A tryptophan stands out at one end of the binding site on this target, a phasin domain-containing protein from Gammaproteobacteria. From it, a hydrophobic strip runs along the target's helices, bordered by charged side chains. The binder is a 65-residue minibinder that meets this surface with two helices.

Target sequence: MPTFRPPDIDPTLTQEAQQVVNQASAQMDAWLTDSFAQLEREFEQGLETLKQQLETEKQAFIDEEKRRSEQLLSQLQQVKSASQYLTPMDPDQEQVIKQLANITEQAQQDLIAKQERWQNFGSKVVNIAHAGLKTLIKGAL

Starting binder: DFEITYNLIKRIIDLTFDAVKLTKDFKKERKKVGKEDKKKLKEDYKKELYEIVIEVDDTTEKLSQ

The two are predicted to dock like this:
Amino acid sequence: MPTFRPPDIDPTLTQEAQQVVNQASAQMDAWLTDSFAQLEREFEQGLETLKQQLETEKQAFIDEEKRRSEQLLSQLQQVKSASQYLTPMDPDQEQVIKQLANITEQAQQDLIAKQERWQNFGSKVVNIAHAGLKTLIKGAL
Amino acid sequence: DFEITYNLIKRIIDLTFDAVKLTKDFKKERKKVGKEDKKKLKEDYKKELYEIVIEVDDTTEKLSQ
């Protein structure tokens, strides 16, 4: 069963932050100019988008769990209805058992796909945060 | 499981917003102070920014687990 695997930590982020602490302040005009102001606004807008996307992903997760639960219940009710008129020797009993196995396998595949979606979003957030923080750190040097 | 992952992702976003706000506040305060105070203000800003980066790094590592 696959596990959640978010992206690795950007090793240069900590090193660049340490350089900010250790280095004497240099000329700051360029990174505090209009071009840094533009990058800062774009970064803040990107963070607001990520915040909205996080809530959208949370709601999508809730909606998918509800939809999947309803689908599973409906599938199990169909199997129950199909099986209540069968005898143990009926060849259709094998079909009912296969249908139950398929429902179980589909539930496992849905869980895997959901975990991959969260991992992909987590990777996006980390990458954007690290890139933006690197920009802020470079400006502080 | 998903709640933990959601909280960690949200924390990274919130910490990164804190870094942007810290930078905006630094730029506003820098305009108000004299030359010698600007040096101290910048050093304080750098230390606070470094602390935020450490928290982002720690939170990212928790996501990797």
């Amino acid at each position: 069963m696959p596990t959640f695997r978010p992206p690795d930590i950007d090793p240069t982020l900590t090193q660049e932050a340490q350089q900010v602490v250790n280095q004497a302040s240099a000329q700051m005009d360029a990174w505090l100019t209009d071009s840094f102001a533009q990058l800062e606004r774009e970064f803040e807008q990107g963070l607001e988008t990520l915040k909205q996307q996080l809530e959208t992903e949370k709601q999508a997760f809730i909606d998918e769990e509800k939809r999947r639960s309803e689908q599973l219940l409906s599938q199990l009710q169909q199997v129950k209805s199909a099986s209540q008129y069968l005898t143990p020797m009926d060849p259709d009993q094998e079909q009912v058992i296969k249908q139950l196995a398929n429902i179980t396998e589909q539930a496992q595949q849905d869980l895997i796909a959901k975990q991959e979606r969260w991992q992909n979003f987590g990777s996006k957030v980390v990458n954007i945060a690290h890139a933006g923080l690197k920009t802020l750190i470079k400006g502080a040097l | 499981d998903f709640e933990i992952t959601y909280n960690l992702i949200k924390r990274i976003i919130d910490l990164t917003f804190d870094a942007v706000k810290l930078t905006k506040d630094f730029k506003k305060e820098r305009k108000k102070v004299g030359k010698e105070d600007k040096k101290k203000l910048k050093e304080d800003y750098k230390k606070e920014l470094y602390e935020i980066v450490i928290e982002v790094d720690d939170t990212t590592e928790k996501l990797s687990q």

Every structure and outcome here is computed, with nothing measured in a lab. Each round makes replacements in the working design, the best binder so far, and is judged against it.

## Round 1

Binder Lys42 hydrogen-bonds to target Ser25 and the Ala140 backbone, while binder Leu63 grazes target Phe4, Pro6 and Val126. Which way does binding move with Lys42 to Glu and Leu63 to Glu?

Result: Downward, in the prediction, so both are dropped. The binder shifts, Glu42 finds no lasting partner, and Glu63 skims the area around target Trp118. Glutamate cannot donate lysine's hydrogen bonds, which may explain part of the loss.

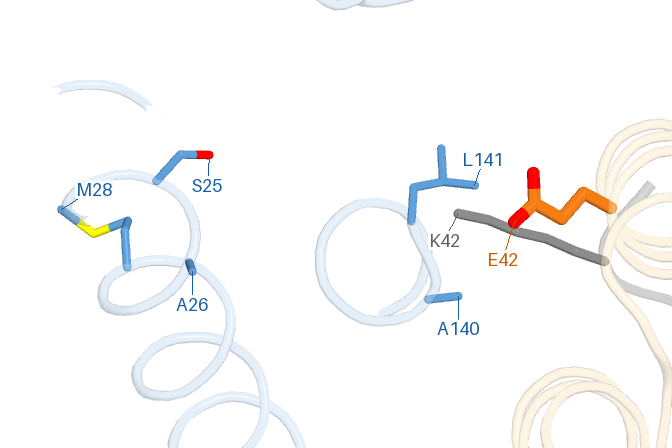
Lys42 to Glu near target Ser25 and Ala140, with the old side chain gray, the new one orange and target residues blue. Here and below, any dashes link polar atoms that lie close in one sampled model; some don't hold up in repeat predictions, and the text doesn't count them.

## Round 2

Binder Ile9 nestles among target Leu54, Trp118, Phe121, Gly122 and Val125, and binder Tyr45 rests on target Ala140. Would Ile9 to Ser with Tyr45 to Trp compromise the binder's hold?

Result: Yes, the predicted hold is far weaker, and neither is kept. The binder can no longer be placed reliably. A small polar serine probably leaves the hydrophobic pocket unfilled, though the larger tryptophan could also interfere.

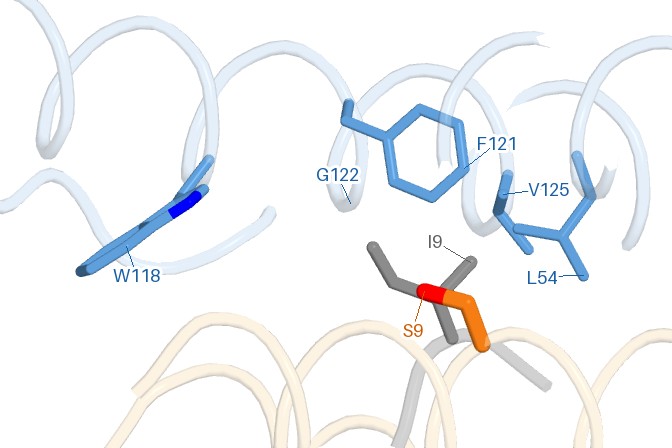
Ile9 to Ser among target Leu54, Trp118, Phe121 and Val125.

## Round 3

Binder Arg30 only brushes target Leu32, and binder Glu43 has no consistent partner. Does Arg30 to Lys with Glu43 to Lys favor binding or disfavor it?

Result: Neither, the prediction suggests, and the working design stands. Neither lysine settles against the target, so these positions seem peripheral enough to tolerate even the charge reversal at 43.

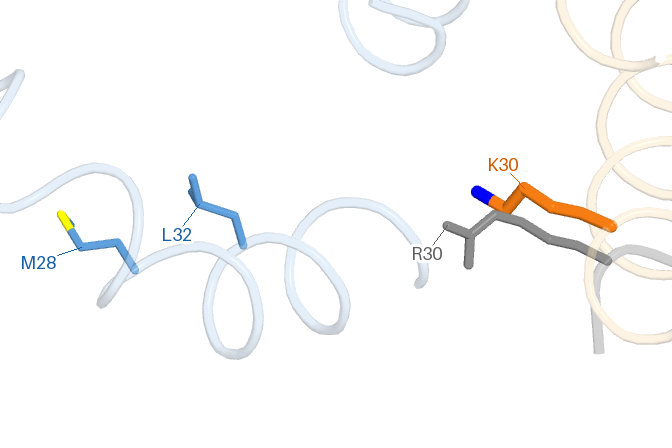
Arg30 to Lys beside target Met28 and Leu32.

## Round 4

Binder Ala19 lightly touches target Leu133 and Leu136, and binder Lys46 lies against target Val20. Suppose Ala19 to Leu and Lys46 to Ile are made: is this a poorer binder?

Result: Yes, it is predicted to be far poorer, and both are discarded. No dependable bound arrangement emerges, so contacts cannot show why. Leucine may overfill the space at 19, or the branched isoleucine may fit badly at 46.

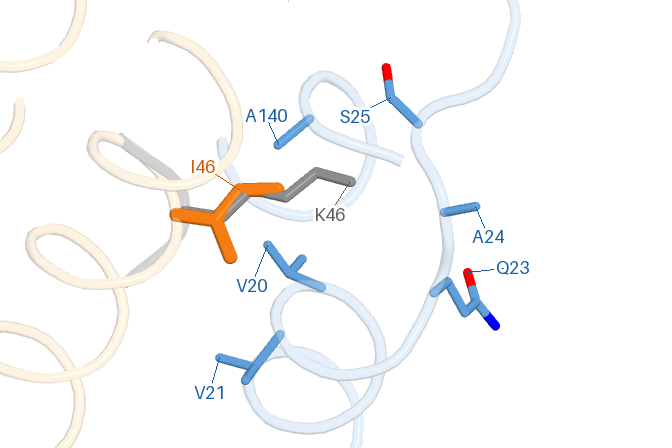
Lys46 to Ile, overlaid on the earlier pose, near target Val20, Val21 and Ala140.

## Round 5

Binder Phe17 covers target Leu47, Glu48 and Lys51, while binder Arg30 grazes target Leu32. Are Phe17 to Leu and Arg30 to His bad news for binding?

Result: No, good news: predicted binding rises, and both enter the working design. Leu17 stays on target Leu47 and Glu48, His30 makes no regular contact, and binder Asp14 gains a salt bridge to target Lys51. The smaller leucine may free that lysine while keeping the hydrophobic patch covered.

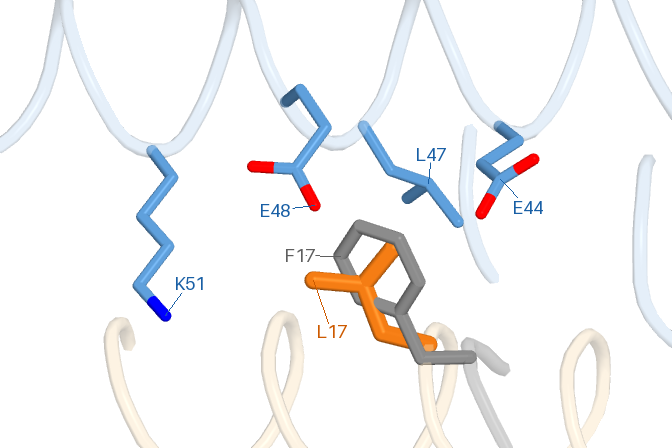
Phe17 to Leu beside target Leu47, Glu48 and Lys51.

## Round 6

Binder Lys27 forms a salt bridge with target Glu40, and binder Ser64 now has no stable partner. In which direction do Lys27 to Ile and Ser64 to Asn take binding?

Result: Downward: modelled binding deteriorates, and neither is adopted. Ile27 meets target Leu32 and Phe36, and Asn64 meets target Pro6. This new packing probably fails to repay the lost salt bridge.

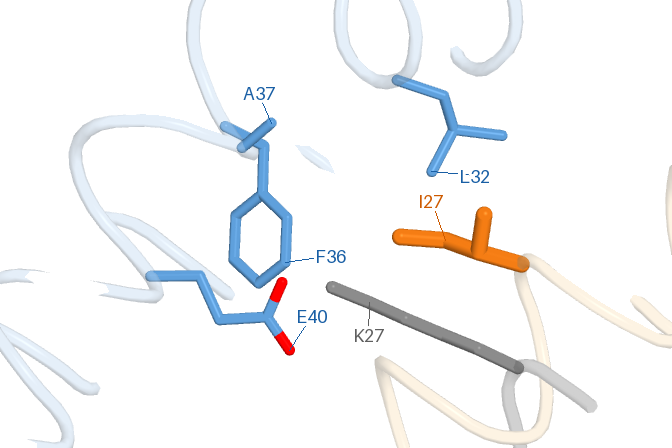
Lys27 to Ile near target Leu32, Phe36 and Glu40.

## Round 7

Binder Phe2 sits against target Lys58, Phe61 and Trp118. Binder Thr60 touches target Val126 and hydrogen-bonds to target His130. Would Phe2 to Met with Thr60 to Tyr loosen the hold?

Result: Yes, it is expected to loosen greatly, so the working design is unchanged. Met2 retains target Phe61 and Trp118, while Tyr60 retains only target Val126. The ring may be too bulky for threonine's place, though this round cannot separate the two replacements.

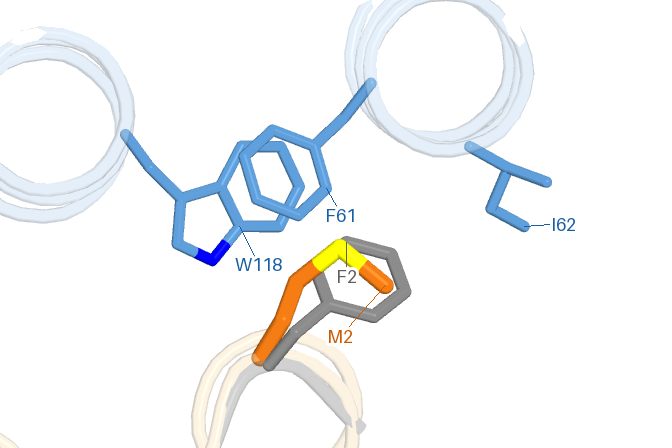
Phe2 to Met near target Phe61 and Trp118, with the old binder overlaid on the new pose.

## Round 8

Binder Lys46 now leans on target Ala140, while binder Ser64 remains free of lasting contact. Is binding favored or disfavored by Lys46 to Leu with Ser64 to Asn?

Result: Neither, as computed, and the pair is set aside. Leu46 keeps the contact with target Ala140, and Asn64 finds no regular partner. Position 46 apparently does not need its charge.

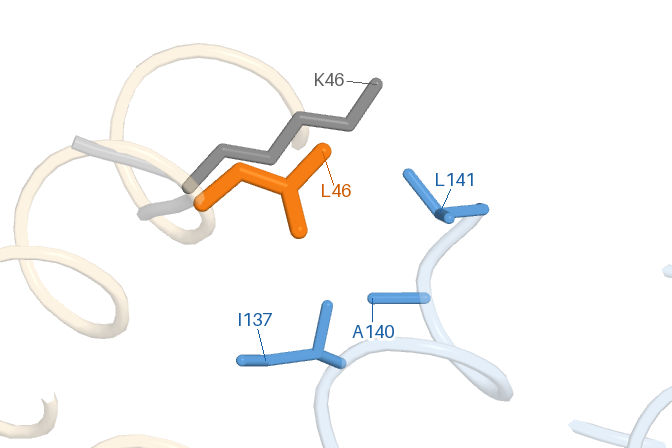
Lys46 to Leu beside target Ile137, Ala140 and Leu141.

## Round 9

Binder Ile12 touches target Val125, and binder Tyr50 has no persistent contact in the working design. With Ile12 to Val and Tyr50 to Ala, does the binder become poorer?

Result: No, it is predicted to be about as good as before, and neither is carried forward. Val12 still reaches target Val125, and Ala50 stays unengaged, so the trimmed atoms seem to contribute little here.

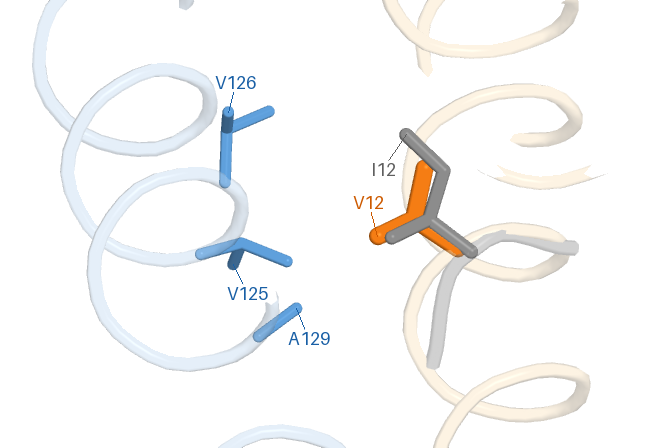
Ile12 to Val near target Val125, Val126 and Ala129.

## Round 10

Binder Leu17 lies on target Leu47 and Glu48, and binder Thr60 engages target Val126 and His130. Do Leu17 to Asn and Thr60 to Leu spell trouble?

Result: Yes, predicted binding suffers, and both are dropped. Asn17 keeps only target Leu47, while Leu60 touches target Ile9, Val126 and His130 without the hydrogen bond. Binder Tyr6, Ile9 and Thr16 each lose some packing, suggesting that a polar residue at 17, extra bulk at 60, or both unsettle the first helix.

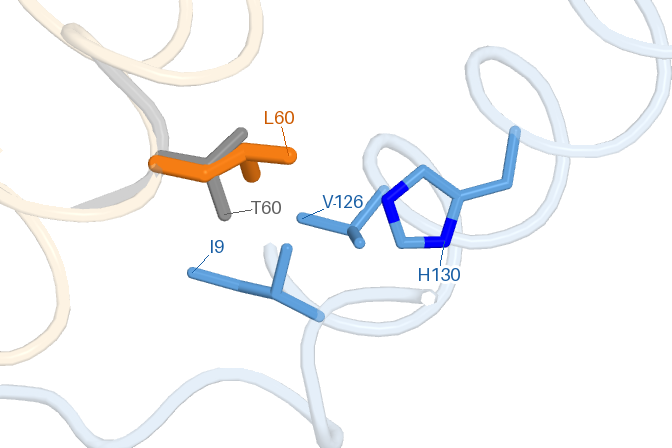
Thr60 to Leu near target Ile9, Val126 and His130, with the old binder overlaid on the new pose.

## Round 11

Binder Phe2 contacts target Lys58, Phe61 and Trp118, and binder Lys46 contacts target Ala140. Where does binding go with Phe2 to Met and Lys46 to Gly?

Result: Upward: computed binding improves, and both join the working design. Met2 keeps the same partners, and Gly46 just skims target Val20 and Val21. The contacts do not explain the gain. Since methionine is tolerated here, tyrosine at 60 becomes the likelier cause of the loss in round 7.

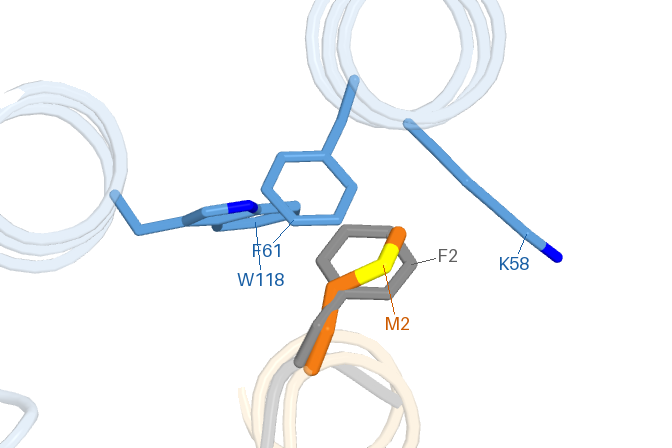
Phe2 to Met near target Lys58, Phe61 and Trp118, with the old binder overlaid on the new pose.

## Round 12

Binder Tyr6 fits against target Leu54, Lys58 and Trp118 and hydrogen-bonds to target Glu55. Binder Lys10 also touches target Leu54. Would Tyr6 to Arg with Lys10 to Phe weaken the grip?

Result: Yes, severely, by prediction, and neither is kept. Arg6 holds only target Trp118, and Phe10 lies on target Lys58. Binder positions 6, 9 and 10 all lose target Leu54, and uncovering that leucine, along with losing the hydrogen bond, is the likely cost.

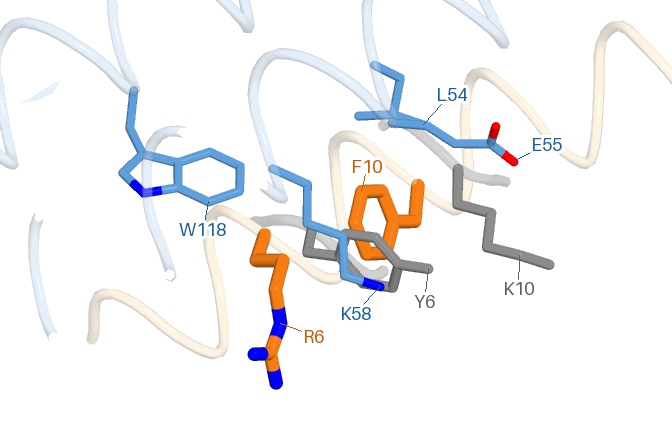
Tyr6 to Arg and Lys10 to Phe beside target Leu54, Glu55, Lys58 and Trp118.

## Round 13

Binder Lys42 now forms a salt bridge with target Asp29, and binder Val56 rests on target Leu133. Does Lys42 to Ala with Val56 to His help binding or hinder it?

Result: It greatly hinders modelled binding, so the working design stays. Ala42 only grazes target Ser25 and Met28, and His56 meets target His130 and Leu133. Binder Ile9 loses target Phe121, and binder Ile12 loses target Val125. The missing salt bridge may matter, or the larger, more polar histidine may wedge the surfaces apart.

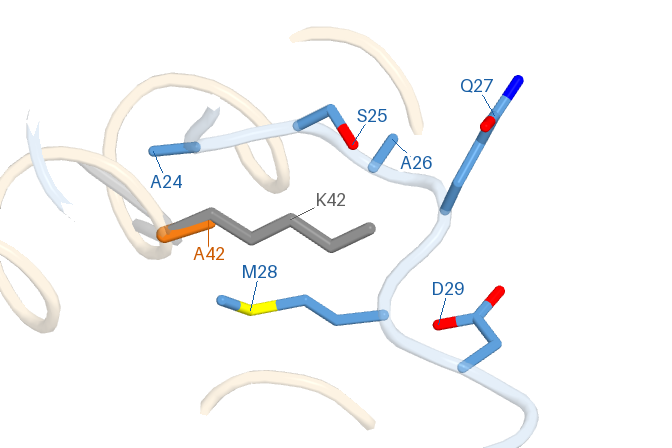
Lys42 to Ala near target Ser25, Met28 and Asp29.

## Round 14

Binder Asp14 pairs with target Lys51, and binder Leu17 covers target Leu47 and Glu48. Suppose Asp14 to Glu and Leu17 to Asp are present: is the binder worse off?

Result: Yes, far worse in the prediction, and both are rejected. Glu14 disengages, while Asp17 takes over the salt bridge and still touches target Leu47. A carboxylate is probably a poor neighbor for that leucine and for target Glu48, even with a lysine to pair with.

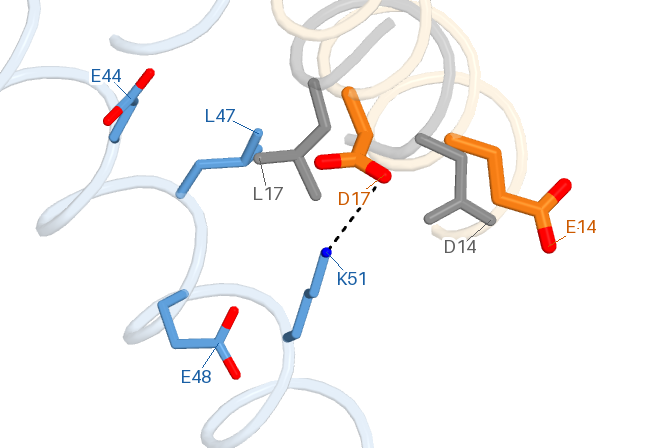
Leu17 to Asp and Asp14 to Glu near target Leu47, Glu48 and Lys51.

## Round 15

Binder Val53 sits against target Leu13 and Ala17, and binder Leu63 brushes target Val126. Are Val53 to Leu and Leu63 to Phe bad news?

Result: Yes, predicted binding falls steeply, and neither is retained. Leu53 switches to target Leu133 and Ile137, and Phe63 lies on target Gly122. Binder Tyr50 loses target Gln18, and binder Thr60 loses its hydrogen bond. The added bulk may push the second helix into a less favorable position.

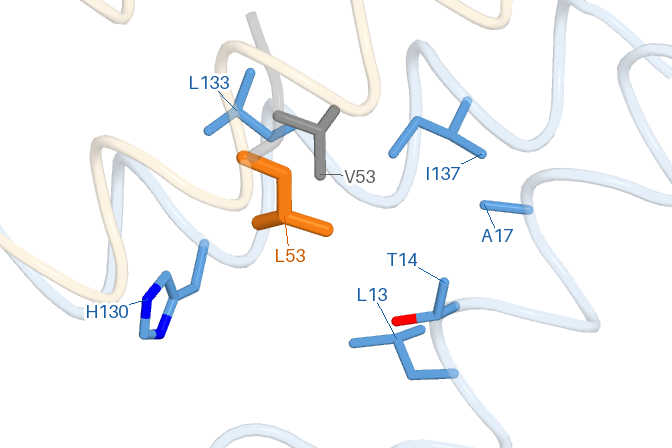
Val53 to Leu among target Leu13, Ala17, Leu133 and Ile137.

## Round 16

Binder Thr16 sits among target Phe43, Leu47, Ala129 and Leu133. Binder Thr60 touches target Ile9 and Val126 and hydrogen-bonds to target His130. Which way do Thr16 to Ser and Thr60 to Val move binding?

Result: Upward: predicted binding improves, and both are kept. Ser16 touches only target Leu47, and Val60 only target Val126, so the contacts offer no clear explanation. Serine may ease crowding, and valine offers a hydrophobic surface at threonine's size.

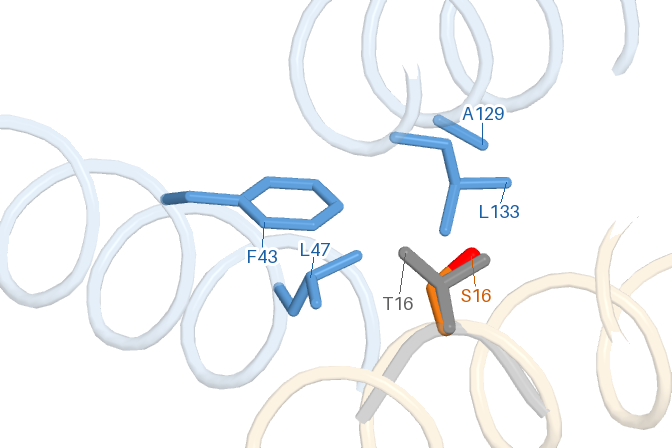
Thr16 to Ser among target Phe43, Leu47, Ala129 and Leu133.

## What the target wants

The best design comes from round 16 and is predicted to bind far better than the start. It carries Phe2 to Met, Thr16 to Ser, Phe17 to Leu, Arg30 to His, Lys46 to Gly and Thr60 to Val.

Final binder: DMEITYNLIKRIIDLSLDAVKLTKDFKKEHKKVGKEDKKKLKEDYGKELYEIVIEVDDTVEKLSQ

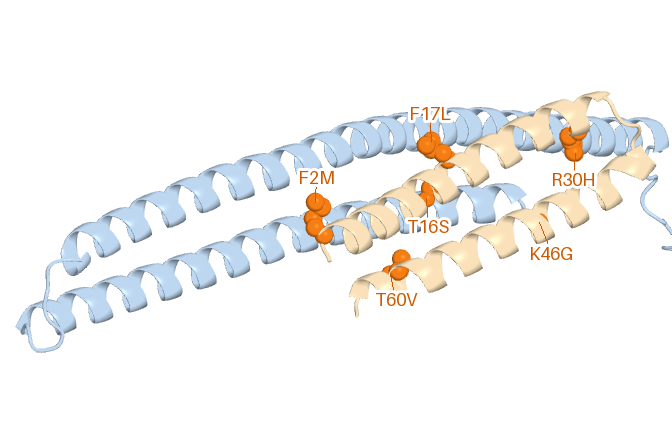
The final complex, with the target pale blue, the binder pale orange and side chains that differ from the start as orange spheres.

Because replacements come in pairs, preferences at single positions are inferences. The predictions favor a first helix that covers the hydrophobic strip: binder Met2 and Tyr6 against target Trp118, binder Ile9 and Ile13 between target Leu54 and Val125, and binder Leu17 on target Leu47, with small residues at binder positions 16 and 19. Along the border, they favor opposite charges, with binder Asp14, Lys24 and Lys27 facing target Lys51, Glu44 and Glu40 respectively.

On the binder's second helix, they favor lysine at 42 and compact valines at 53, 56 and 60, with Leu49 covering target Leu136 and Ile137. They disfavor designs that put polar residues at binder positions 9 or 17, give up Tyr6, Lys27 or Lys42, or add bulk at 19, 53, 56 or 60.